# A minibinder against a Vibrio DUF3846 protein

The starting design is a 79-residue minibinder that lays its first strand, the following loop and a helix against the target, a DUF3846 domain-containing protein from the Vibrio harveyi group.

Target sequence: MSIVIKWELKKEDDEYVLVQSYESVAKNALTSLQKLVGGRIEVITYLDGGALLMNEEALINGSAVWAVPKGHYLDRFIPEHFVVQGHKVIAGPVLLVKDNGEDFLGFESQQKVEEYLKH

Starting design: MITFFFEGSRLVAEIDVEDLSVEVFDSNDELVAYVYLREADDEGEVEIEEMDVDLEDEEERPTAEEQLAIGIELIRRLR

Backbone model:
């Protein structure tokens, strides 16, 4: 029905690559979002009409922990308290969702999320 | 146990908050750097007990030393 972005680290050949994917979420998105992060949701930060989400237990549940590449969309918005030795450090998958002040939602289409990313 | 990665790196850091250790492995699963910490007499502090970096190619970014530093800081924050 609606779309969110997920970023996660994947091993490809001998190196690790940060992969961006467009994931479908149900109209009542919470359960879909919890499945996408693998557990209970934590807000990394609120954006303008959106939010970045992660698994609240990702640092202790065996999820991959990774540094956000310099210049990446996430590098612009991840808060300073995620900085470890000069690198923004995240655990597990990260989602970009819409936020209307009451609920986290998916975007109406891939095109809409792409427009959001530009701002 | 925390497994830490950089995009494009051949190195993987394994960070054990309970055991106060950071171990860095290359793409062949060979240990190329480590640090073991101990609790210091100063309340809540940790200090380096033993550390070694056995990587000859310093062009790898981030360096194994950088991954050890990240691991030490994560241990300090999470313990």
């Amino acid at each position: 029905m609606s779309i969110v972005i997920k970023w996660e680290l994947k091993k490809e050949d001998d190196e690790y690559v940060l992969v961006q994917s467009y994931e479908s979420v149900a109209k009542n998105a919470l359960t879909s979002l919890q499945k996408l992060v693998g557990g209970r949701i934590e807000v990394i930060t609120y954006l303008d009409g959106g939010a970045l989400l992660m698994n609240e237990e990702a640092l202790i549940n065996g999820s991959a922990v990774w540094a956000v590449p310099k210049g990446h969309y996430l590098d612009r918005f991840i808060p300073e308290h995620f900085v470890v030795q000069g690198h923004k450090v995240i655990a597990g998958p990260v989602l970009l969702v819409k936020d209307n002040g009451e609920d986290f939602l998916g975007f109406e289409s891939q095109q809409k999320v792409e427009e959001y990313l530009k701002h | 146990m925390i497994t830490f990665f950089f995009e494009g790196s051949r190195l993987v850091a394994e960070i054990d908050v309970e055991d106060l250790s950071v171990e860095v492995f290359d793409s062949n699963d060979e240990l190329v750097a480590y640090v073991y910490l101990r609790e210091a007499d100063d309340e809540g502090e940790v200090e380096i007990e033993e550390m070694d970096v056995d990587l000859e190619d310093e062009e790898e970014r981030p360096t194994a030393e950088e991954q050890l530093a990240i691991g030490i800081e994560l241990i300090r924050r999470l313990r």

The binder's first strand pairs through backbone hydrogen bonds with the target strand carrying Val65 and Ala67. The loop after it reaches target Tyr16, Val17, Leu18 and Pro69, while the helix lies mainly along a target loop containing Val84, Gln85 and His87.

All structures here are computed, and every effect on binding is a prediction from the modelled interface, with nothing measured. Each candidate makes one replacement in the binder and is compared with the running best, initially the starting design.

## The first strand and the helix

The first candidate has alanine in place of Phe4, and the computed verdict is a probable loss in affinity. In the binder's first strand, the phenylalanine ring rests against target Val65, Trp66, Ala67 and Val89, whereas alanine only grazes Val65. Binder Ser9 gains a backbone hydrogen bond to target Tyr16, but the bonds from binder Phe5 to target Ala67 and from binder Glu7 to target Leu18 disappear. A methyl group probably leaves too much of this hydrophobic patch uncovered.

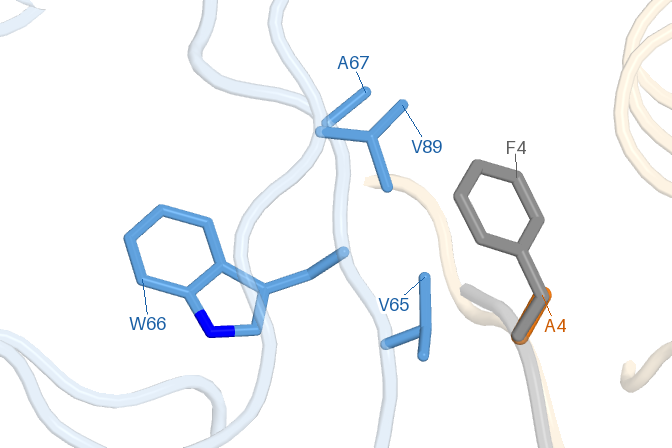
Alanine in place of Phe4 beside target Val65, Trp66, Ala67 and Val89, with the old side chain gray, the new one orange and target residues blue. The close-ups each come from a single predicted structure, whose polar contacts are dashed; a bond that most other predictions lack is treated as absent in the text.

With asparagine in place of Ile70, predicted affinity appears far lower than that of the running best. Isoleucine reaches from the binder's helix to target Val84, Gln85 and His87. The variant cannot be placed reliably on the target, so its contacts are unknown. A likely cause is that a polar amide is costly to bury where a branched hydrocarbon fits.

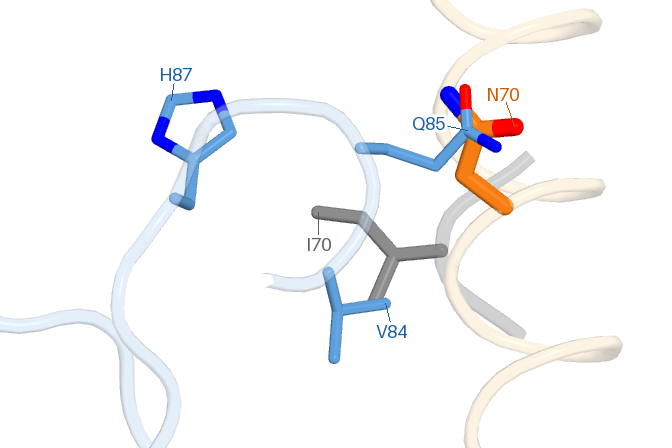
Asparagine in place of Ile70, laid onto the earlier design's pose, with target Val84, Gln85 and His87.

Phenylalanine in place of Leu74 is a strongly affinity-reducing change in the modelled complex. Leucine sits one helical turn beyond binder Ile70 and touches target Val84. Again no dependable binding arrangement emerges. Both side chains are hydrophobic, so the trouble may be shape, with a broad, rigid ring failing to fit the space leucine occupies.

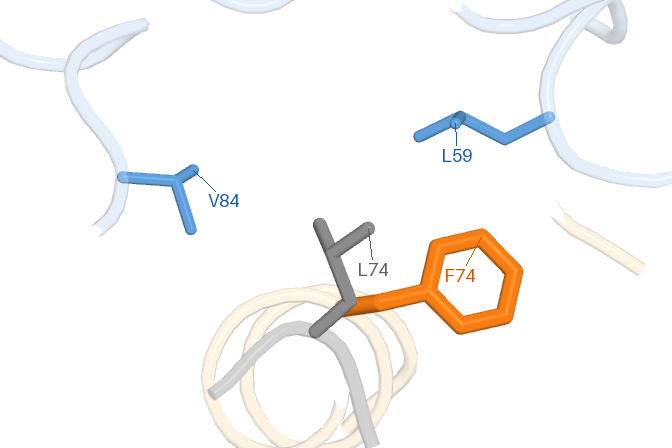
Phenylalanine in place of Leu74, laid onto the earlier design's pose, with target Leu59 and Val84.

## The first strand and its loop

For valine in place of Phe5, the prediction is probably no real difference in affinity. Phenylalanine contacts target Leu9, Tyr16 and Ala64, and its backbone bonds to target Val65 and Ala67. Valine keeps Leu9, Tyr16 and the Val65 bond but gives up the rest, and binder Glu7 loses its bond to target Leu18. The ring at this strand position seems dispensable.

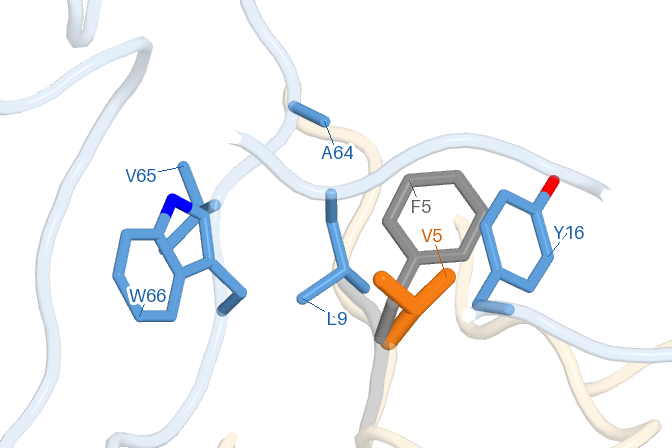
Valine in place of Phe5, with target Leu9, Tyr16, Ala64, Val65 and Trp66.

Histidine in place of Arg10 seems to leave computed affinity level with the running best. From the binder's loop, arginine just brushes target Asp14. Histidine settles more closely against it, while the bond from binder Glu7 to target Leu18 is again absent. Another polar side chain apparently serves equally well at this acidic edge.

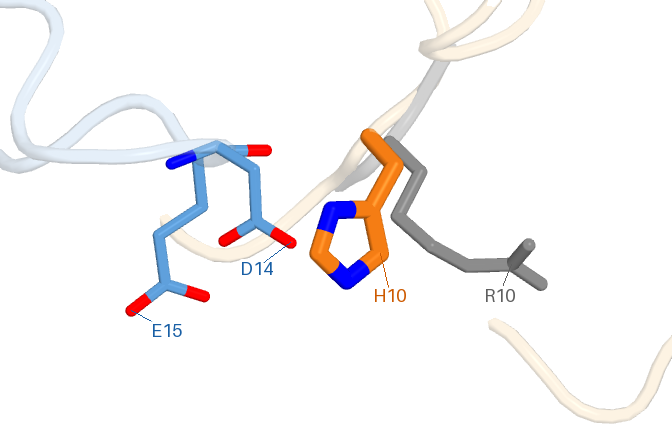
Histidine in place of Arg10, with target Asp14 and Glu15.

Valine in place of Phe4 is predicted to be a strongly affinity-reducing replacement. Of the ring's partners on the target, it retains Val65 and loses Trp66, Ala67 and Val89. Binder Pro62 picks up target His87, and the bond from binder Glu7 to target Leu18 drops out. As with alanine, a short side chain probably cannot span the patch, although the contacts do not explain why valine fares worse.

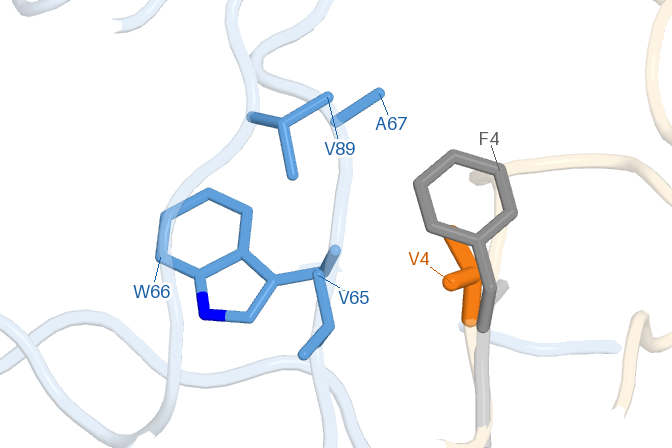
Valine in place of Phe4, with target Val65, Trp66, Ala67 and Val89.

The computed reading of glycine in place of Thr3 is that affinity probably stays much the same. This binder strand residue holds target Val65 through a backbone hydrogen bond, which glycine also makes. Binder Leu78 loses touch with target Leu59 at no apparent cost. Position 3 seems to contribute mainly through its backbone.

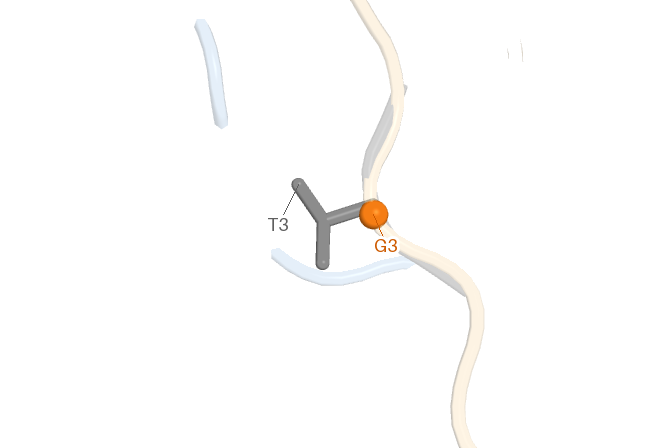
Glycine in place of Thr3, with no target residue close enough to be drawn.

Compared with the running best, a candidate with leucine in place of Arg10 appears to have far lower predicted affinity. Arginine has only a glancing contact with target Asp14, yet the variant yields no trustworthy pose, so contacts cannot account for the drop. Since histidine is tolerated, one possibility is that this loop position needs a polar group beside the target's carboxylates.

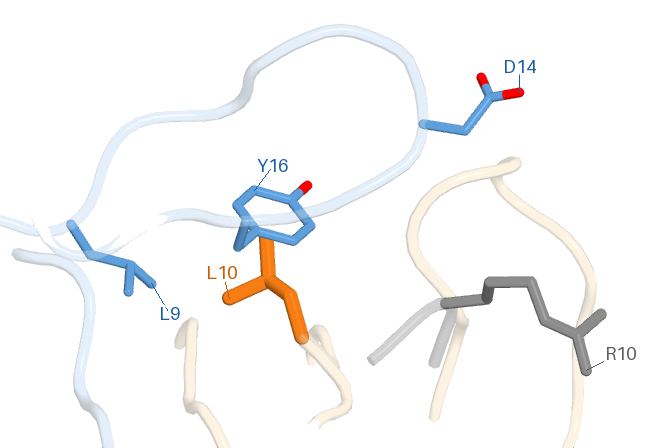
Leucine in place of Arg10, laid onto the earlier design's pose, with target Leu9, Asp14 and Tyr16.

Alanine in place of Phe5 is a strongly affinity-enhancing change in the modelled complex. Alanine keeps the contact with target Tyr16 and the backbone bond to target Val65, giving up Leu9, Ala64 and the Ala67 bond. Binder Ser9 gains a backbone bond to target Tyr16, and binder Ser27 meets target Asp14. Meanwhile, binder Glu7 loses target Pro69 and its bond to Leu18, and binder Leu78 leaves target Leu59.

Removing the ring may let the loop settle differently against Tyr16. Valine brings no such predicted gain, however, and the contacts do not fully explain its size. Ala5 is carried forward in the new running best.

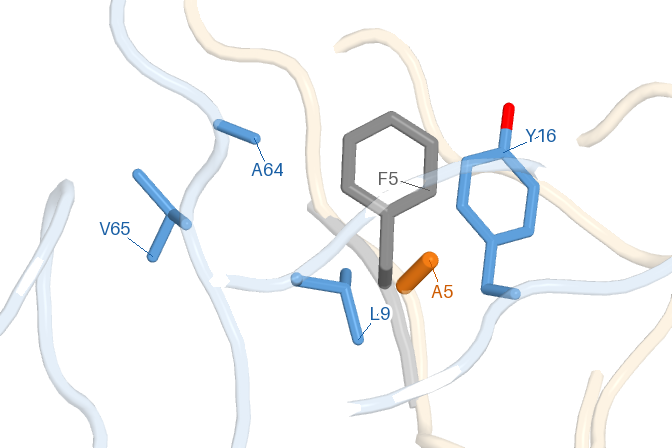
Alanine in place of Phe5, with target Leu9, Tyr16, Ala64 and Val65.

## The helix flank and the loops

For methionine in place of Glu73, the model suggests no real difference in affinity. Glutamate on the binder's helix lies against target Val84, and methionine keeps that contact while also reaching target Gln85. Neither the negative charge nor the added contact seems to matter much here.

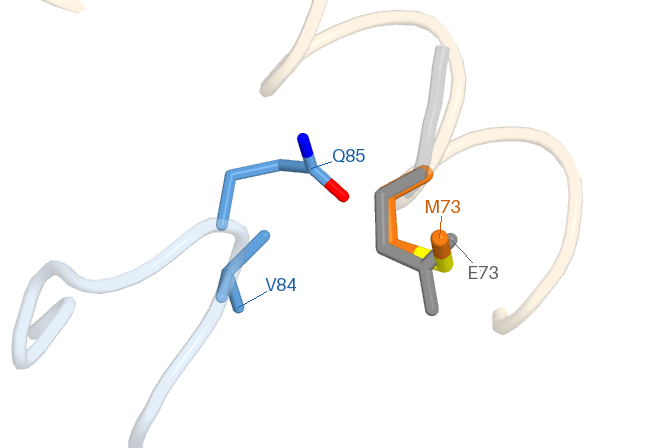
Methionine in place of Glu73, with target Val84 and Gln85.

With proline in place of Glu7, predicted affinity appears higher than that of the running best. Glutamate in this binder loop touches target Val17 and Leu18. Proline keeps Leu18 and exchanges Val17 for target Leu9 and Pro69. Its nonpolar ring plausibly suits these neighbors better than a carboxylate does, and its restricted backbone may steady the turn. Pro7 joins Ala5 in the running best.

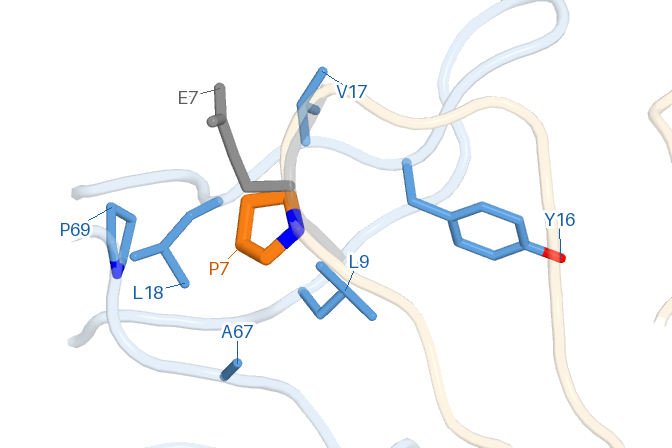
Proline in place of Glu7, with target Leu9, Tyr16, Val17, Leu18, Ala67 and Pro69.

Tyrosine in place of Phe6 is computed to be an affinity-reducing replacement. It keeps phenylalanine's contacts with target Ala67 and His87, and adds target Pro69 and a hydrogen bond to the backbone of target Lys70. Binder Thr3 also gains target Tyr16, and binder Ala5 bonds to target Ala67.

In exchange, binder Pro7 loses target Leu9, binder Ser9 loses its bond to target Tyr16, and binder Ser27 leaves target Asp14. Accommodating the hydroxyl may pull the loop out of position, costing more than the new bonds return.

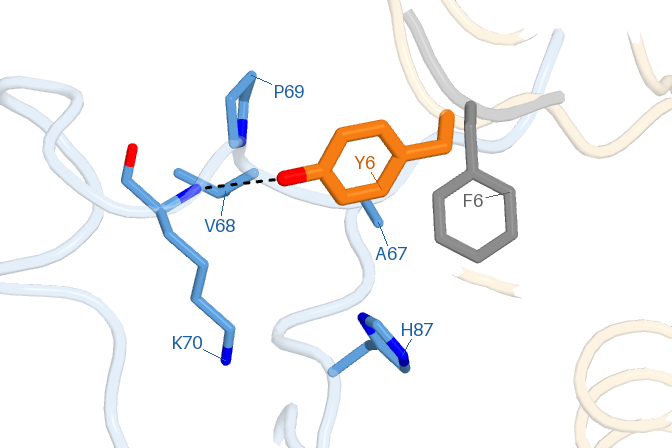
Tyrosine in place of Phe6, with target Ala67, Val68, Pro69, Lys70 and His87.

The prediction for glutamate in place of Ser27 is probably no change in affinity. Both residues touch target Asp14 from a separate binder loop. Two nearby carboxylates might be expected to repel, but this contact may be exposed enough for water to screen the charges.

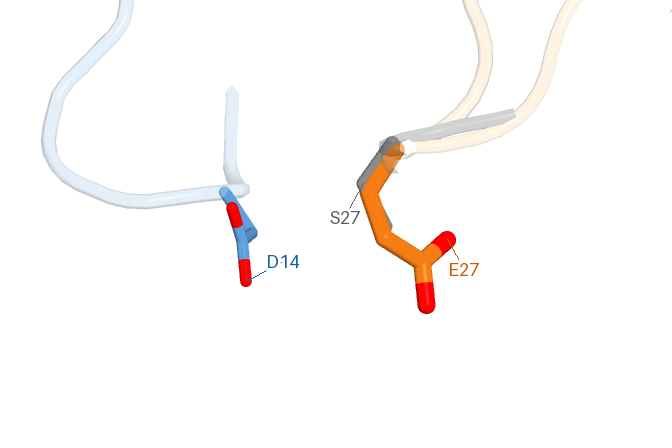
Glutamate in place of Ser27, with target Asp14.

## Around Tyr16, Asp14 and Gln85 of the target

A candidate with methionine in place of Ala5 seems to match the running best in predicted affinity. Methionine keeps alanine's contact with target Tyr16 and backbone bond to target Val65, and recovers target Leu9 and Ala64, which phenylalanine also touches. Small size alone therefore cannot explain alanine's advantage over the ring. A flexible chain may adapt where a rigid one cannot, though methionine is tried only with binder Pro7 present.

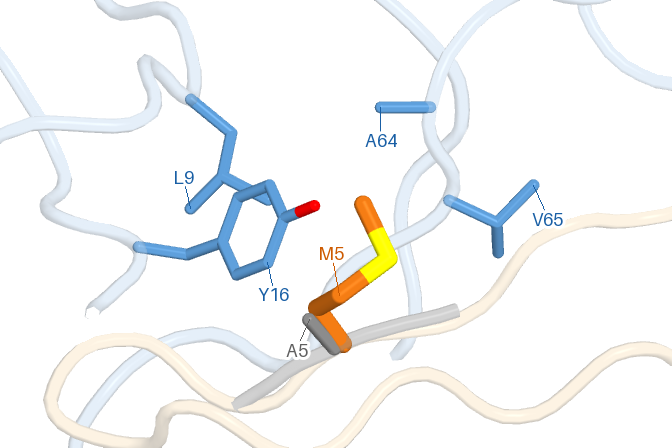
Methionine in place of Ala5, with target Leu9, Tyr16, Ala64 and Val65.

Asparagine in place of Glu73 is an affinity-neutral change in the modelled complex. Like glutamate it touches target Val84, and it adds a hydrogen bond to target Gln85, while binder Arg77 also comes against Val84. An exposed hydrogen bond competes with water, which may be why it adds so little. Charged, nonpolar and amide side chains all fare alike here.

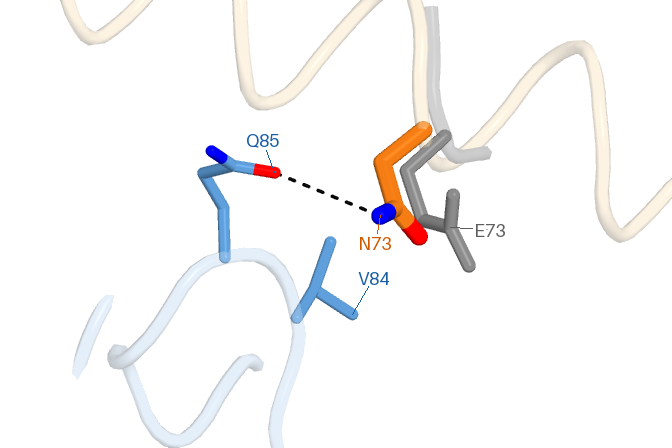
Asparagine in place of Glu73, with target Val84 and Gln85.

For lysine in place of Arg10, the computed result is probably no real difference in affinity. In the running best, arginine lies against target Glu15, and lysine touches both Glu15 and Asp14. The positive charge is preserved beside these acidic residues, consistent with the idea that the position prefers a polar side chain.

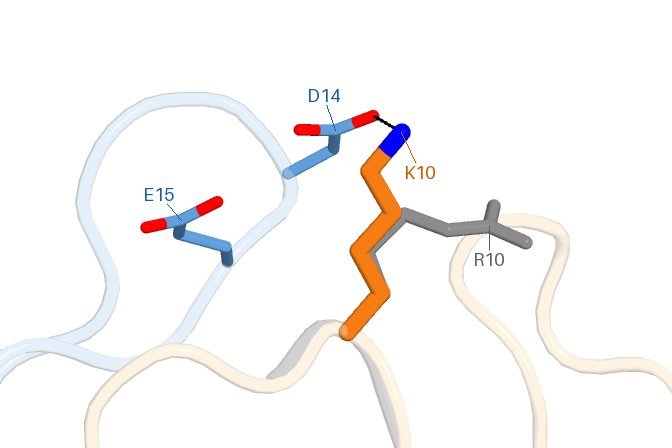
Lysine in place of Arg10, with target Asp14 and Glu15.

With histidine in place of Ala69, predicted affinity appears the same as that of the running best. Either residue on the binder's helix contacts target Gln85, and the larger ring finds no new partner. The position probably has room to spare at the rim of the interface.

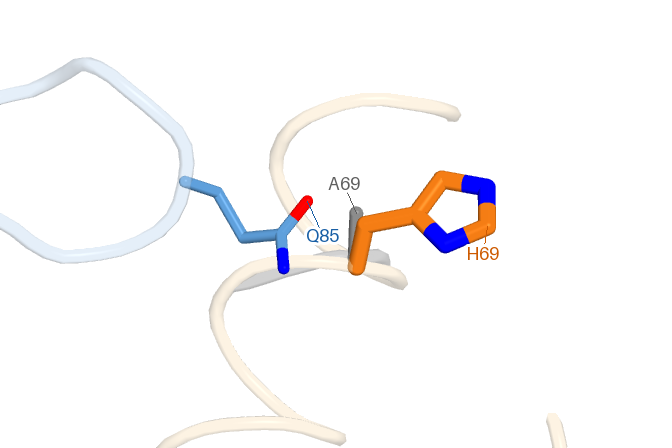
Histidine in place of Ala69, with target Gln85.

## The assembled interface

The best design overall carries alanine in place of Phe5 and proline in place of Glu7. It is predicted to bind far better than the starting design, and its interface is modelled with confidence.

Final design: MITFAFPGSRLVAEIDVEDLSVEVFDSNDELVAYVYLREADDEGEVEIEEMDVDLEDEEERPTAEEQLAIGIELIRRLR

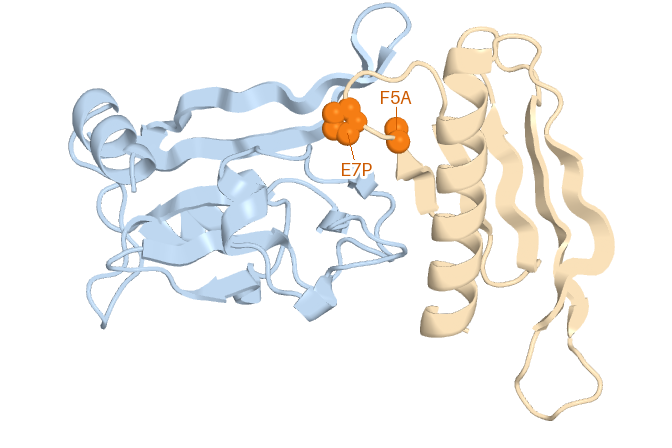
The whole final complex, with the target pale blue, the binder pale orange and the side chains that differ from the start as orange spheres.

## What the target wants from a binder

The predictions favor a binder whose backbone pairs with target Val65 and Tyr16, supported by well-fitted hydrophobic side chains. Binder position 4 does best with phenylalanine spanning target Val65, Trp66, Ala67 and Val89. On the helix, the aliphatic Ile70 and Leu74 are favored against the target's Val84 loop. Around the binder's turn, the preferred residues are alanine or methionine at 5, phenylalanine at 6 and proline at 7, the last against target Leu9, Leu18 and Pro69. Position 10, beside target Asp14 and Glu15, accepts arginine, lysine or histidine.

The predictions argue against shortening binder Phe4, making position 70 polar, putting an aromatic ring at 74, adding a hydroxyl to Phe6 or placing leucine at 10. Binder positions 3, 27, 69 and 73 tolerate the replacements tried, and an extra contact or hydrogen bond at the rim does not by itself raise predicted affinity.